# Editing a minibinder against an XRE family regulator

The surface this binder covers is mostly helical, with hydrophobic side chains bordered by charged residues and short loops. It belongs to an XRE family transcriptional regulator from Eubacteriales, and the binder is a helical protein of 94 residues. All structures and binding effects here are computed, so however believable they seem, none has been measured.

Target sequence: MDVKKSEIAEEISRLCEERNITSYELAKRSGLQESSVRNMFQKGTTPTYRTLLKMCEGLGLTIPQFFDRSSFLEKLPTEEKELMSIYLKLDQKDRGHLVAYARKLIAQNEKETTL

Starting binder: SSSEEFRQEVKSLKELLRKGKEEAKKNGQKLEAEIYAIILSALDENEDAAKELVKVINEASDEPSLTIVFFLAFFAFLEVAEEDEEKDEDEEKS

Modelled complex:
């Protein structure tokens, strides 16, 4: 039985392949130790926030852009995938409006149903 | 705001996120659980991230569902991450 590896580490590996970037080059661009990047890929471990931030910078991506990959998003539950795809297509102002609207809906549900 | 009050708010948020992470694991949702783990690390690694996430979750409701917790925490996390990337500098200077 295969041990499930990090989906995030796997997606970073795919990005490196698409861009012809080695783990050595990613580490160099990201200001990370080469062994740390290699170990993440080999062991399939989930990076911390700061490590993910540095790797995305090394790939020329923002973290929202990293998550806005369709094959990657397909691995979320259906409702989460749908909301994330909408959120990621909005500009910053409209993202704020979406969150405010979601909070309004939560308040309405608490009054109509206790769930 | 006092640092003790803030630490309590962060602690409460972490407990909620850990509960969400455990539920995602139970449901076989590997990526969702990993996103929870990354958000949890951000609370430890970036004080501005912790402040924003605490604010967003506290404004939702007294007892939001785990689905709502995930959406709000992840949305706030993405916004904080984008701001960190725009600044592109450490706040080492005083």
């Amino acid at each position: 039985m295969d041990v499930k590896k990090s989906e995030i580490a796997e997606e970073i590996s795919r990005l490196c392949e698409e861009r012809n970037i080695t783990s050595y080059e990613l580490a160099k661009r990201s200001g990370l130790q080469e062994s740390s990047v290699r170990n993440m890929f080999q062991k399939g471990t989930t990076p911390t926030y700061r490590t993910l931030l540095k790797m995305c910078e090394g790939l020329g991506l923002t973290i929202p852009q990293f998550f806005d990959r369709s094959s990657f998003l397909e691995k979320l539950p259906t409702e989460e995938k749908e909301l994330m795809s909408i959120y990621l297509k909005l500009d910053q102002k409209d993202r704020g409006h979406l969150v405010a609207y979601a909070r309004k809906l939560i308040a309405q549900n608490e009054k109509e149903t206790t769930l | 705001s006092s640092s003790e009050e803030f630490r309590q708010e962060v602690k409460s948020l972490k407990e909620l996120l850990r509960k969400g992470k455990e539920e995602a694991k139970k449901n076989g949702q590997k990526l969702e659980a990993e996103i929870y783990a990354i958000i949890l690390s951000a609370l430890d690694e970036n004080e501005d991230a912790a402040k924003e996430l605490v604010k967003v979750i506290n404004e939702a409701s007294d007892e939001p569902s785990l689905t709502i917790v995930f959406f709000l925490a992840f949305f706030a996390f993405l916004e904080v991450a984008e701001e960190d990337e725009e600044k592109d500098e450490d706040e080492e200077k005083s």

Each variant is compared with the parent sequence, the best design up to that point. Edited residues always belong to the binder, and the partners they touch belong to the target.

## Variant 1

Q: Binder Glu59 forms a salt bridge with target Arg103, and Phe70 rests against target Glu80. What follows from Glu59 to Asp and Phe70 to Met?

A: Predicted binding is weaker, and the parent sequence stays. Asp59 has no stable partner, perhaps being too short to reach the arginine, while Met70 only grazes Met84. Either loss could matter.

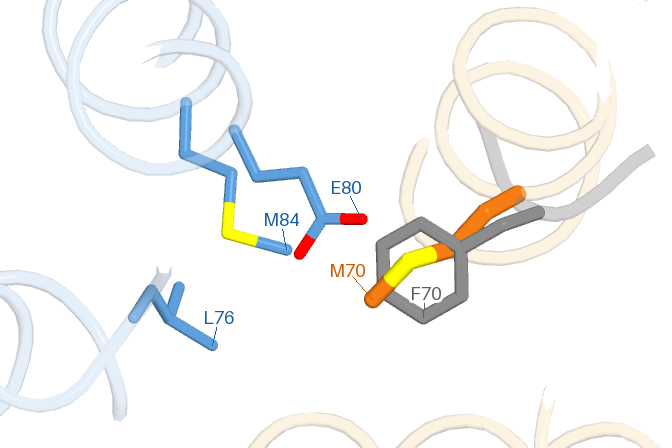
Phe70 to Met near target Leu76, Glu80 and Met84, with the old side chain gray, the new one orange and target residues blue. Dashes in these pictures mark polar contacts in a single prediction; the text follows the consensus of the predictions, so the two can differ.

## Variant 2

Q: Gln29, in a binder loop, touches target Pro77, while Phe75 in helix 4 meets Met84, Tyr87 and Val99. How do Gln29 to Tyr and Phe75 to Met fare?

A: The modelled interaction gets stronger, and both edits enter the parent sequence. Tyr29 covers Leu76 as well as Pro77, and Met75 keeps Tyr87 and Val99. The ring's wider hydrophobic coverage may help, though neither edit is tested alone.

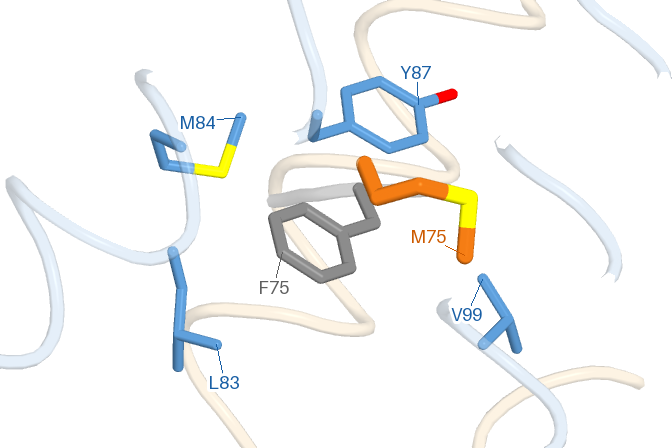
Phe75 to Met with target Leu83, Met84, Tyr87 and Val99.

## Variant 3

Q: Binder Phe71 contacts target Leu83, Met84, Tyr87 and Leu98, and Glu79 skims Tyr87. What do Phe71 to Leu and Glu79 to Gln bring?

A: Predicted binding is stronger, so both are carried forward. Leu71 sits against Glu80, Leu83 and Met84, and Gln79 still only skims Tyr87. Leucine may fit more easily, or removing a charge may help, but the contacts do not settle it.

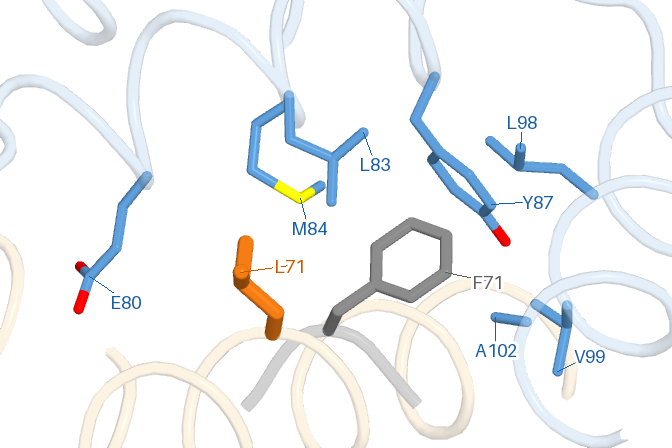
Phe71 to Leu among target Glu80, Leu83, Met84, Tyr87 and Leu98.

## Variant 4

Q: Binder Asn46, in a loop, brushes target Tyr49, and Phe77 lies against Tyr49 and Ile63. What about Asn46 to Ser with Phe77 to Leu?

A: Predicted binding hardly changes, and neither edit is kept. Ser46 remains peripheral, while Leu77 holds Tyr49 but loses Ile63. An aromatic ring seems optional at position 77.

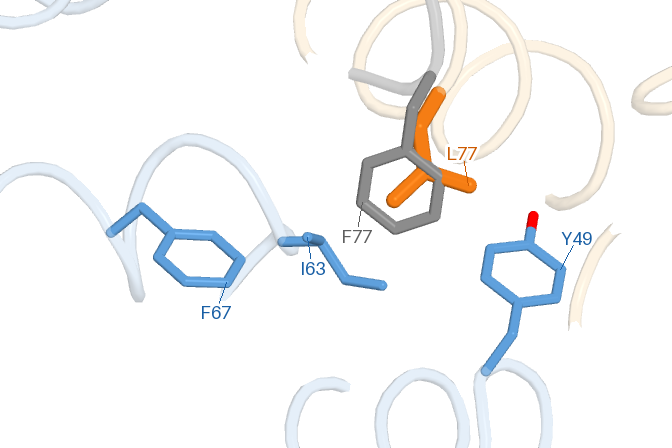
Phe77 to Leu beside target Tyr49, Ile63 and Phe67.

## Variant 5

Q: Next to binder Phe77, Leu78 nestles against target Ile63, Pro64, Phe67 and Tyr87. What happens with Phe77 to Tyr and Leu78 to Thr?

A: By the model, this variant is far less likely to bind, and it is discarded. The binder shifts, and neither new residue keeps a steady contact. Both edits add a hydroxyl, which probably suits this hydrophobic patch poorly.

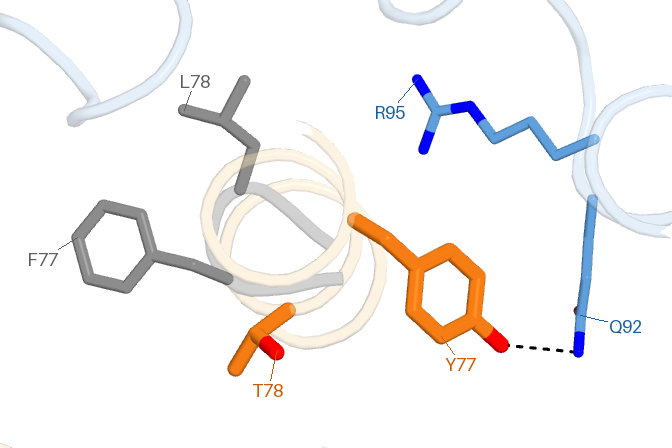
Phe77 to Tyr and Leu78 to Thr near target Gln92 and Arg95, with the old binder laid onto the new pose.

## Variant 6

Q: Leu31 in binder helix 2 touches target Glu7, Ile8, Phe72, Lys75 and Leu76, while Phe74 meets Phe67 and Met84. How do Leu31 to Tyr and Phe74 to Trp do?

A: The modelled interaction gets much weaker, so the parent sequence stands. Tyr31 gains Phe67 but loses Glu7 and Lys75, and Trp74 adds Leu73 and Leu76. Binder Glu32 loses Pro77 and Glu80, suggesting that the larger rings crowd the interface.

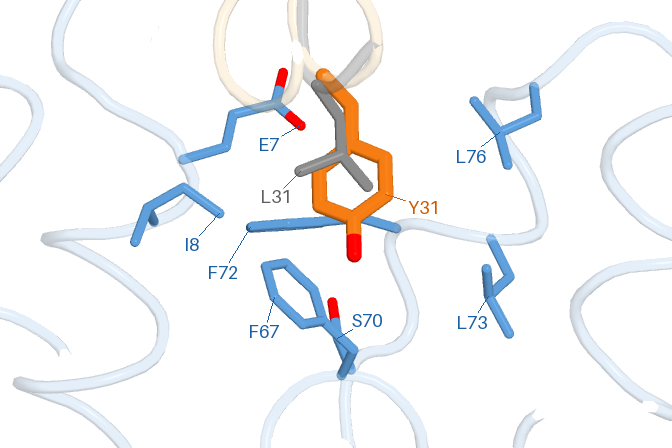
Leu31 to Tyr among target Glu7, Ile8, Phe67, Phe72 and Leu76.

## Variant 7

Q: Binder Leu71 touches target Glu80, Leu83 and Met84, and Glu82 contacts Pro64 and pairs with Arg95. What comes of Leu71 to Ile and Glu82 to Leu?

A: The variant is about as likely to bind, by the model, and is not adopted. Ile71 keeps Glu80 and Leu83, while Leu82 touches Thr62 instead of its old partners. The Arg95 salt bridge appears dispensable.

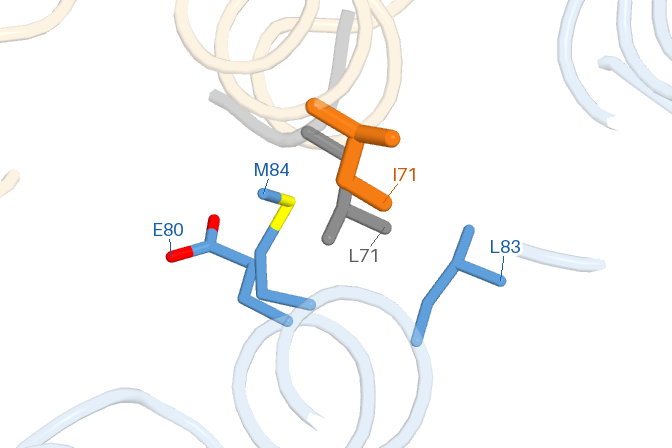
Leu71 to Ile with target Glu80, Leu83 and Met84.

## Variant 8

Q: Binder Leu31 lies between target Ile8 and Leu76, and Val56 in helix 3 leans on Arg103. What do Leu31 to Ile and Val56 to Ile do?

A: Predicted binding stays about level, and the parent sequence remains. Ile31 keeps Glu7, Phe72 and Lys75 but loses Ile8 and Leu76, and Ile56 has no lasting contact. A hydrophobic residue of similar size seems adequate at 31.

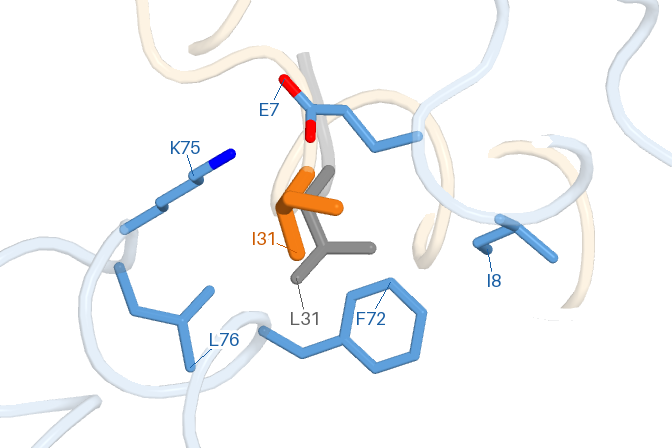
Leu31 to Ile beside target Glu7, Ile8, Phe72, Lys75 and Leu76.

## Variant 9

Q: Binder Leu31 touches target Ile8 and Phe72, among others, and Phe74 touches Phe67 and Met84. What results from Leu31 to Gln and Phe74 to Tyr?

A: Predicted binding is much weaker, and the edits are dropped. Gln31 touches the same residues as Ile31 did and hydrogen-bonds to the Phe72 backbone, while Tyr74 keeps both partners. Contacts alone explain little, but burying polar groups may be costly.

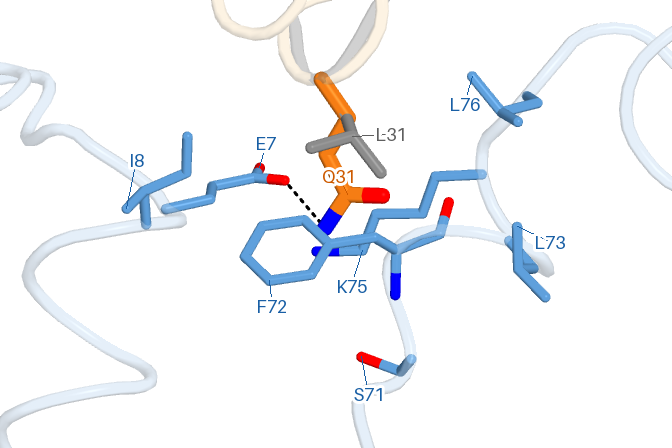
Leu31 to Gln with target Glu7, Ile8, Phe72, Lys75 and Leu76.

## Variant 10

Q: Binder Lys30 touches target Lys4, Lys5 and Glu7, hydrogen-bonding to the Lys4 backbone. Glu32 rests on Pro77, near the like-charged Glu80. What about Lys30 to Gln and Glu32 to Lys?

A: The modelled interaction is essentially unchanged, so neither is retained. Lys32 forms a salt bridge with Glu80, while Gln30 keeps only Glu7. Charge pairing at this edge may be worth little.

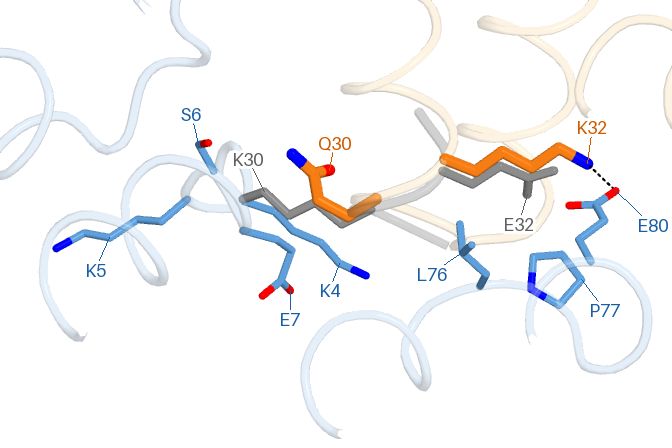
Lys30 to Gln and Glu32 to Lys near target Lys4, Glu7, Pro77 and Glu80.

## Variant 11

Q: Binder Val80 just reaches target Tyr49, and Glu82 meets Pro64 and Arg95. How do Val80 to Asp and Glu82 to Tyr fare?

A: The model makes binding far less likely, and the parent sequence stays. The binder moves, leaving Asp80 grazing Gln92 and Tyr82 against Leu53. Since Leu82 was tolerated, the new charge or the bulky ring is a likelier cause than the lost salt bridge.

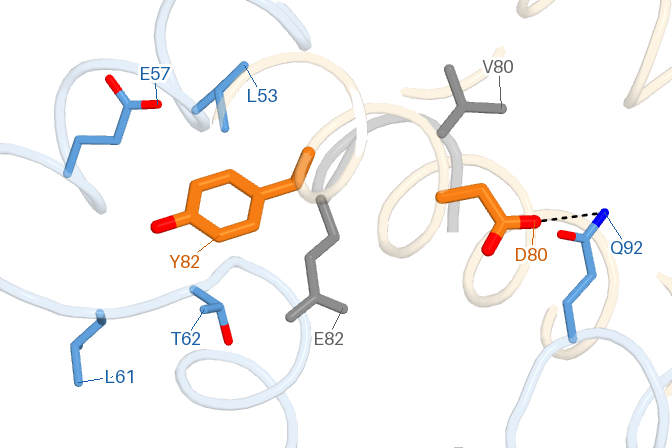
Val80 to Asp and Glu82 to Tyr near target Leu53, Thr62 and Gln92, with the old binder laid onto the new pose.

## Variant 12

Q: Binder Phe77 contacts target Tyr49 and Ile63, and Asp84 hydrogen-bonds to Tyr49. What follows from Phe77 to Asp and Asp84 to Lys?

A: Predicted binding is weaker, and both edits are set aside. The binder settles differently, with neither new residue holding a partner. Losing both the packing and the hydrogen bond at Tyr49 probably loosens this side.

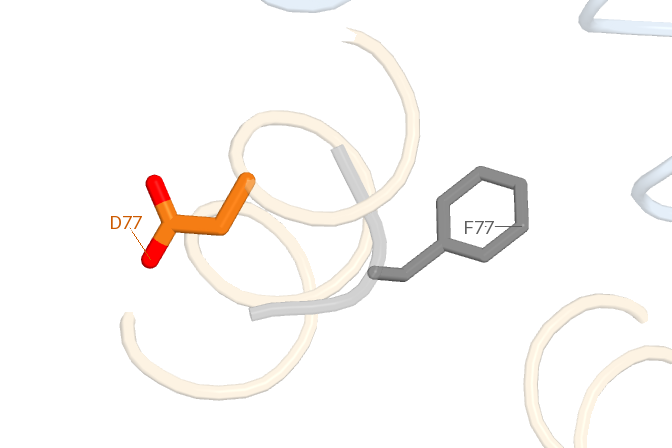
Phe77 to Asp, with the old binder laid onto the new pose and no target residue near enough to draw.

## Variant 13

Q: Binder Lys30 meets target Lys4, Lys5 and Glu7, and Phe77 meets Tyr49 and Ile63. What happens when Lys30 to Gln joins Phe77 to Leu?

A: Little changes in predicted binding, and the parent sequence is kept. Gln30 touches Lys4 and Glu7, and Leu77 touches Tyr49. This agrees with variants 4 and 10, suggesting that each edit is tolerated.

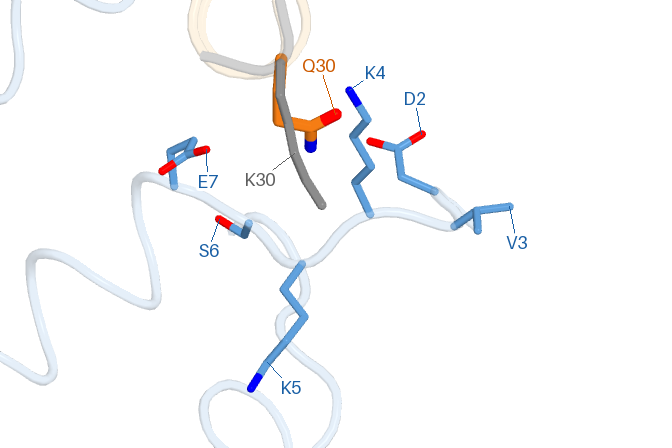
Lys30 to Gln alongside target Lys4, Lys5, Ser6 and Glu7.

## Variant 14

Q: Binder Tyr29 covers target Leu76 and Pro77, while Ile38 in helix 2 fits among Ile8, Thr46, Tyr49 and Leu52. What do Tyr29 to Trp and Ile38 to Ser bring?

A: The modelled interaction becomes much weaker, and neither edit survives. Trp29 keeps only Pro77, and Ser38 makes just glancing contacts. Small, polar serine probably leaves a hydrophobic hollow unfilled, though tryptophan may share the blame.

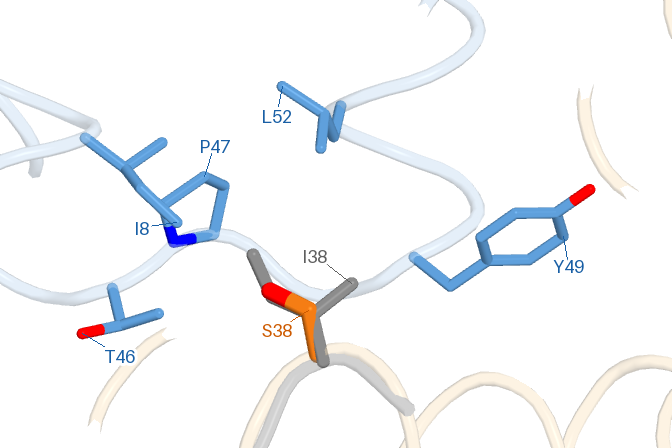
Ile38 to Ser among target Ile8, Thr46, Pro47, Tyr49 and Leu52.

## Variant 15

Q: Binder Ser41 touches target Thr48 and hydrogen-bonds to the Tyr49 backbone, and Glu82 pairs with Arg95. What about Ser41 to Trp and Glu82 to Gln?

A: This variant is far less likely to bind, by the model, and is dropped. Trp41 lies along Thr46, Pro47 and Thr48 without the hydrogen bond, and Gln82 touches Thr62. Tryptophan's bulk is the likelier problem, since variant 7 managed without Glu82.

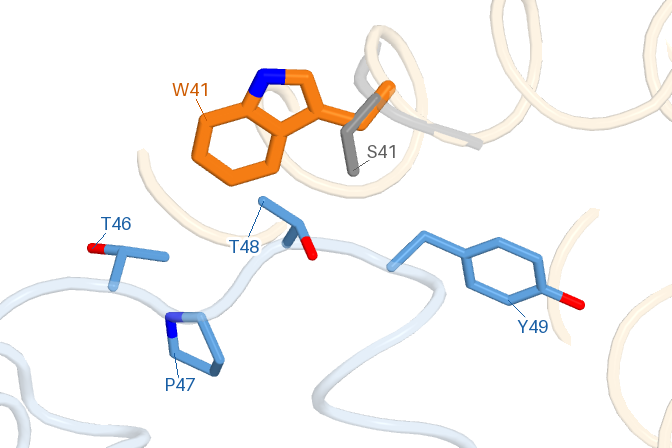
Ser41 to Trp against target Thr46, Pro47, Thr48 and Tyr49.

## Variant 16

Q: Glu34 in binder helix 2 hydrogen-bonds to target Ser6, Thr46 and the Glu7 backbone, and Ser61, in a loop, touches Glu110. What comes of Glu34 to Thr and Ser61 to Lys?

A: Predicted binding is far weaker, so the parent sequence stays. The model cannot place the binder reliably, leaving new contacts unknown. Threonine may be too short to reproduce glutamate's hydrogen bonds.

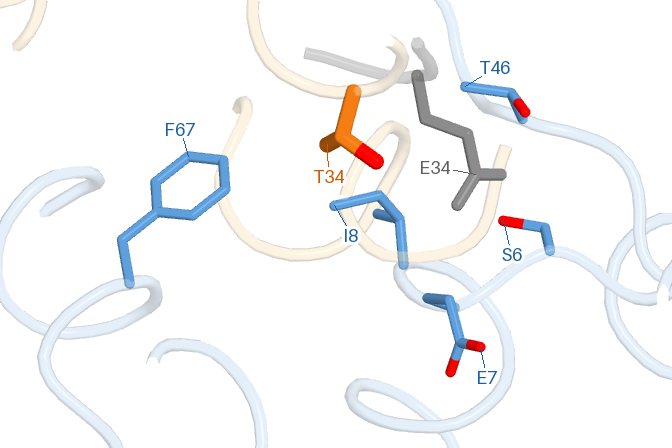
Glu34 to Thr near target Ser6, Glu7 and Thr46, with the variant laid onto the earlier design's pose.

## Variant 17

Q: Binder Glu34 bridges target Ser6 and Thr46, while Leu71 meets Glu80, Leu83 and Met84. How do Glu34 to Ile and Leu71 to Lys do?

A: The modelled interaction gets far weaker, and both edits are discarded. No trustworthy binding position emerges. Isoleucine's side chain cannot hydrogen-bond, and lysine brings charge to a largely hydrophobic site, so either could be responsible.

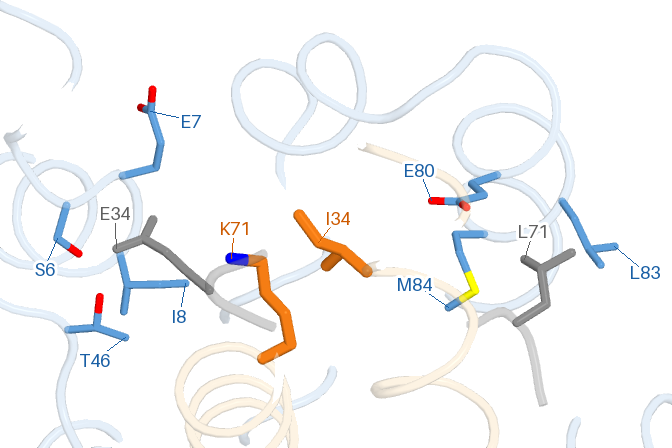
Glu34 to Ile and Leu71 to Lys near target Ser6, Thr46, Leu83 and Met84, with the variant laid onto the earlier design's pose.

## Variant 18

Q: Binder Glu34 hydrogen-bonds to target Ser6, Glu7 and Thr46, and Phe77 rests on Tyr49 and Ile63. What results from Glu34 to Lys and Phe77 to Ser?

A: Binding is much less likely, by the model, and the parent sequence stands. The binder's placement is again uncertain. Lysine cannot accept glutamate's hydrogen bonds, and serine offers little packing. Three such results point to Glu34, although it is never edited alone.

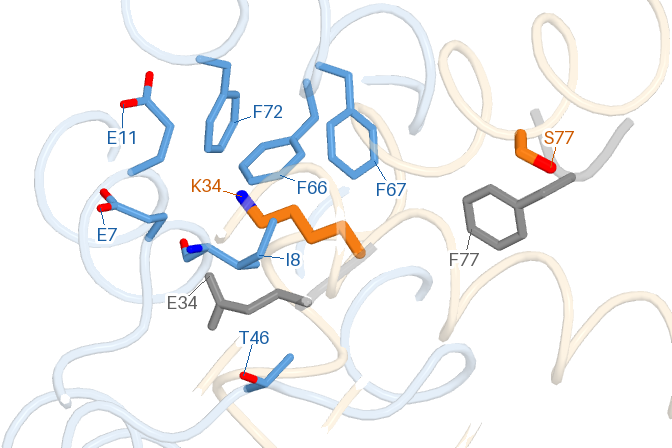
Glu34 to Lys and Phe77 to Ser near target Glu7, Ile8, Thr46 and Phe67, with the variant laid onto the earlier design's pose.

## The final design

The best design is variant 3, carrying Gln29 to Tyr, Phe71 to Leu, Phe75 to Met and Glu79 to Gln. Its predicted binding is stronger than the starting binder's, and its interface is modelled with confidence.

Final binder: SSSEEFRQEVKSLKELLRKGKEEAKKNGYKLEAEIYAIILSALDENEDAAKELVKVINEASDEPSLTIVFLLAFMAFLQVAEEDEEKDEDEEKS

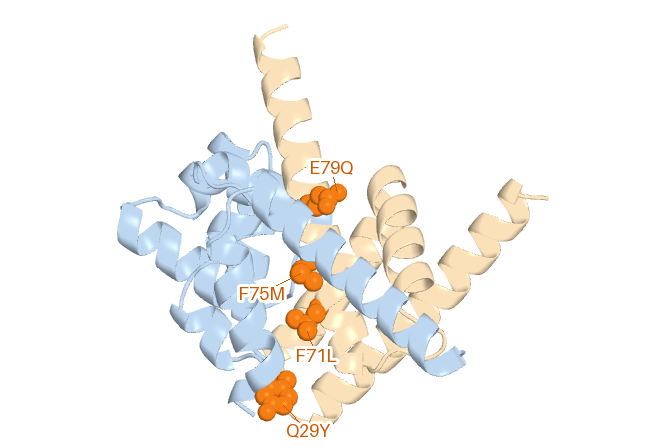
The final complex, with the target pale blue, the binder pale orange and side chains that differ from the start as orange spheres.

## What this target wants

Along binder helix 2, the predictions favor glutamate at 34, hydrogen-bonding to target Ser6, Glu7 and Thr46. Around it they favor leucine or isoleucine at 31, isoleucine at 38 and a small serine at 41. Tyrosine at loop position 29 covers target Leu76 and Pro77.

Along helix 4, they favor hydrophobic side chains: leucine or isoleucine at 71, phenylalanine at 74, methionine at 75, phenylalanine or leucine at 77, and leucine at 78. These cover target Tyr49, Ile63, Phe67, Leu83, Met84 and Tyr87.

Charges at binder positions 30, 32 and 82 look negotiable, while Glu59 may be worth keeping for target Arg103. Because edits come in pairs, these preferences are inferences. The predictions argue against replacing Glu34, putting polar groups into the hydrophobic contacts, or adding large rings at 31, 41 or 74.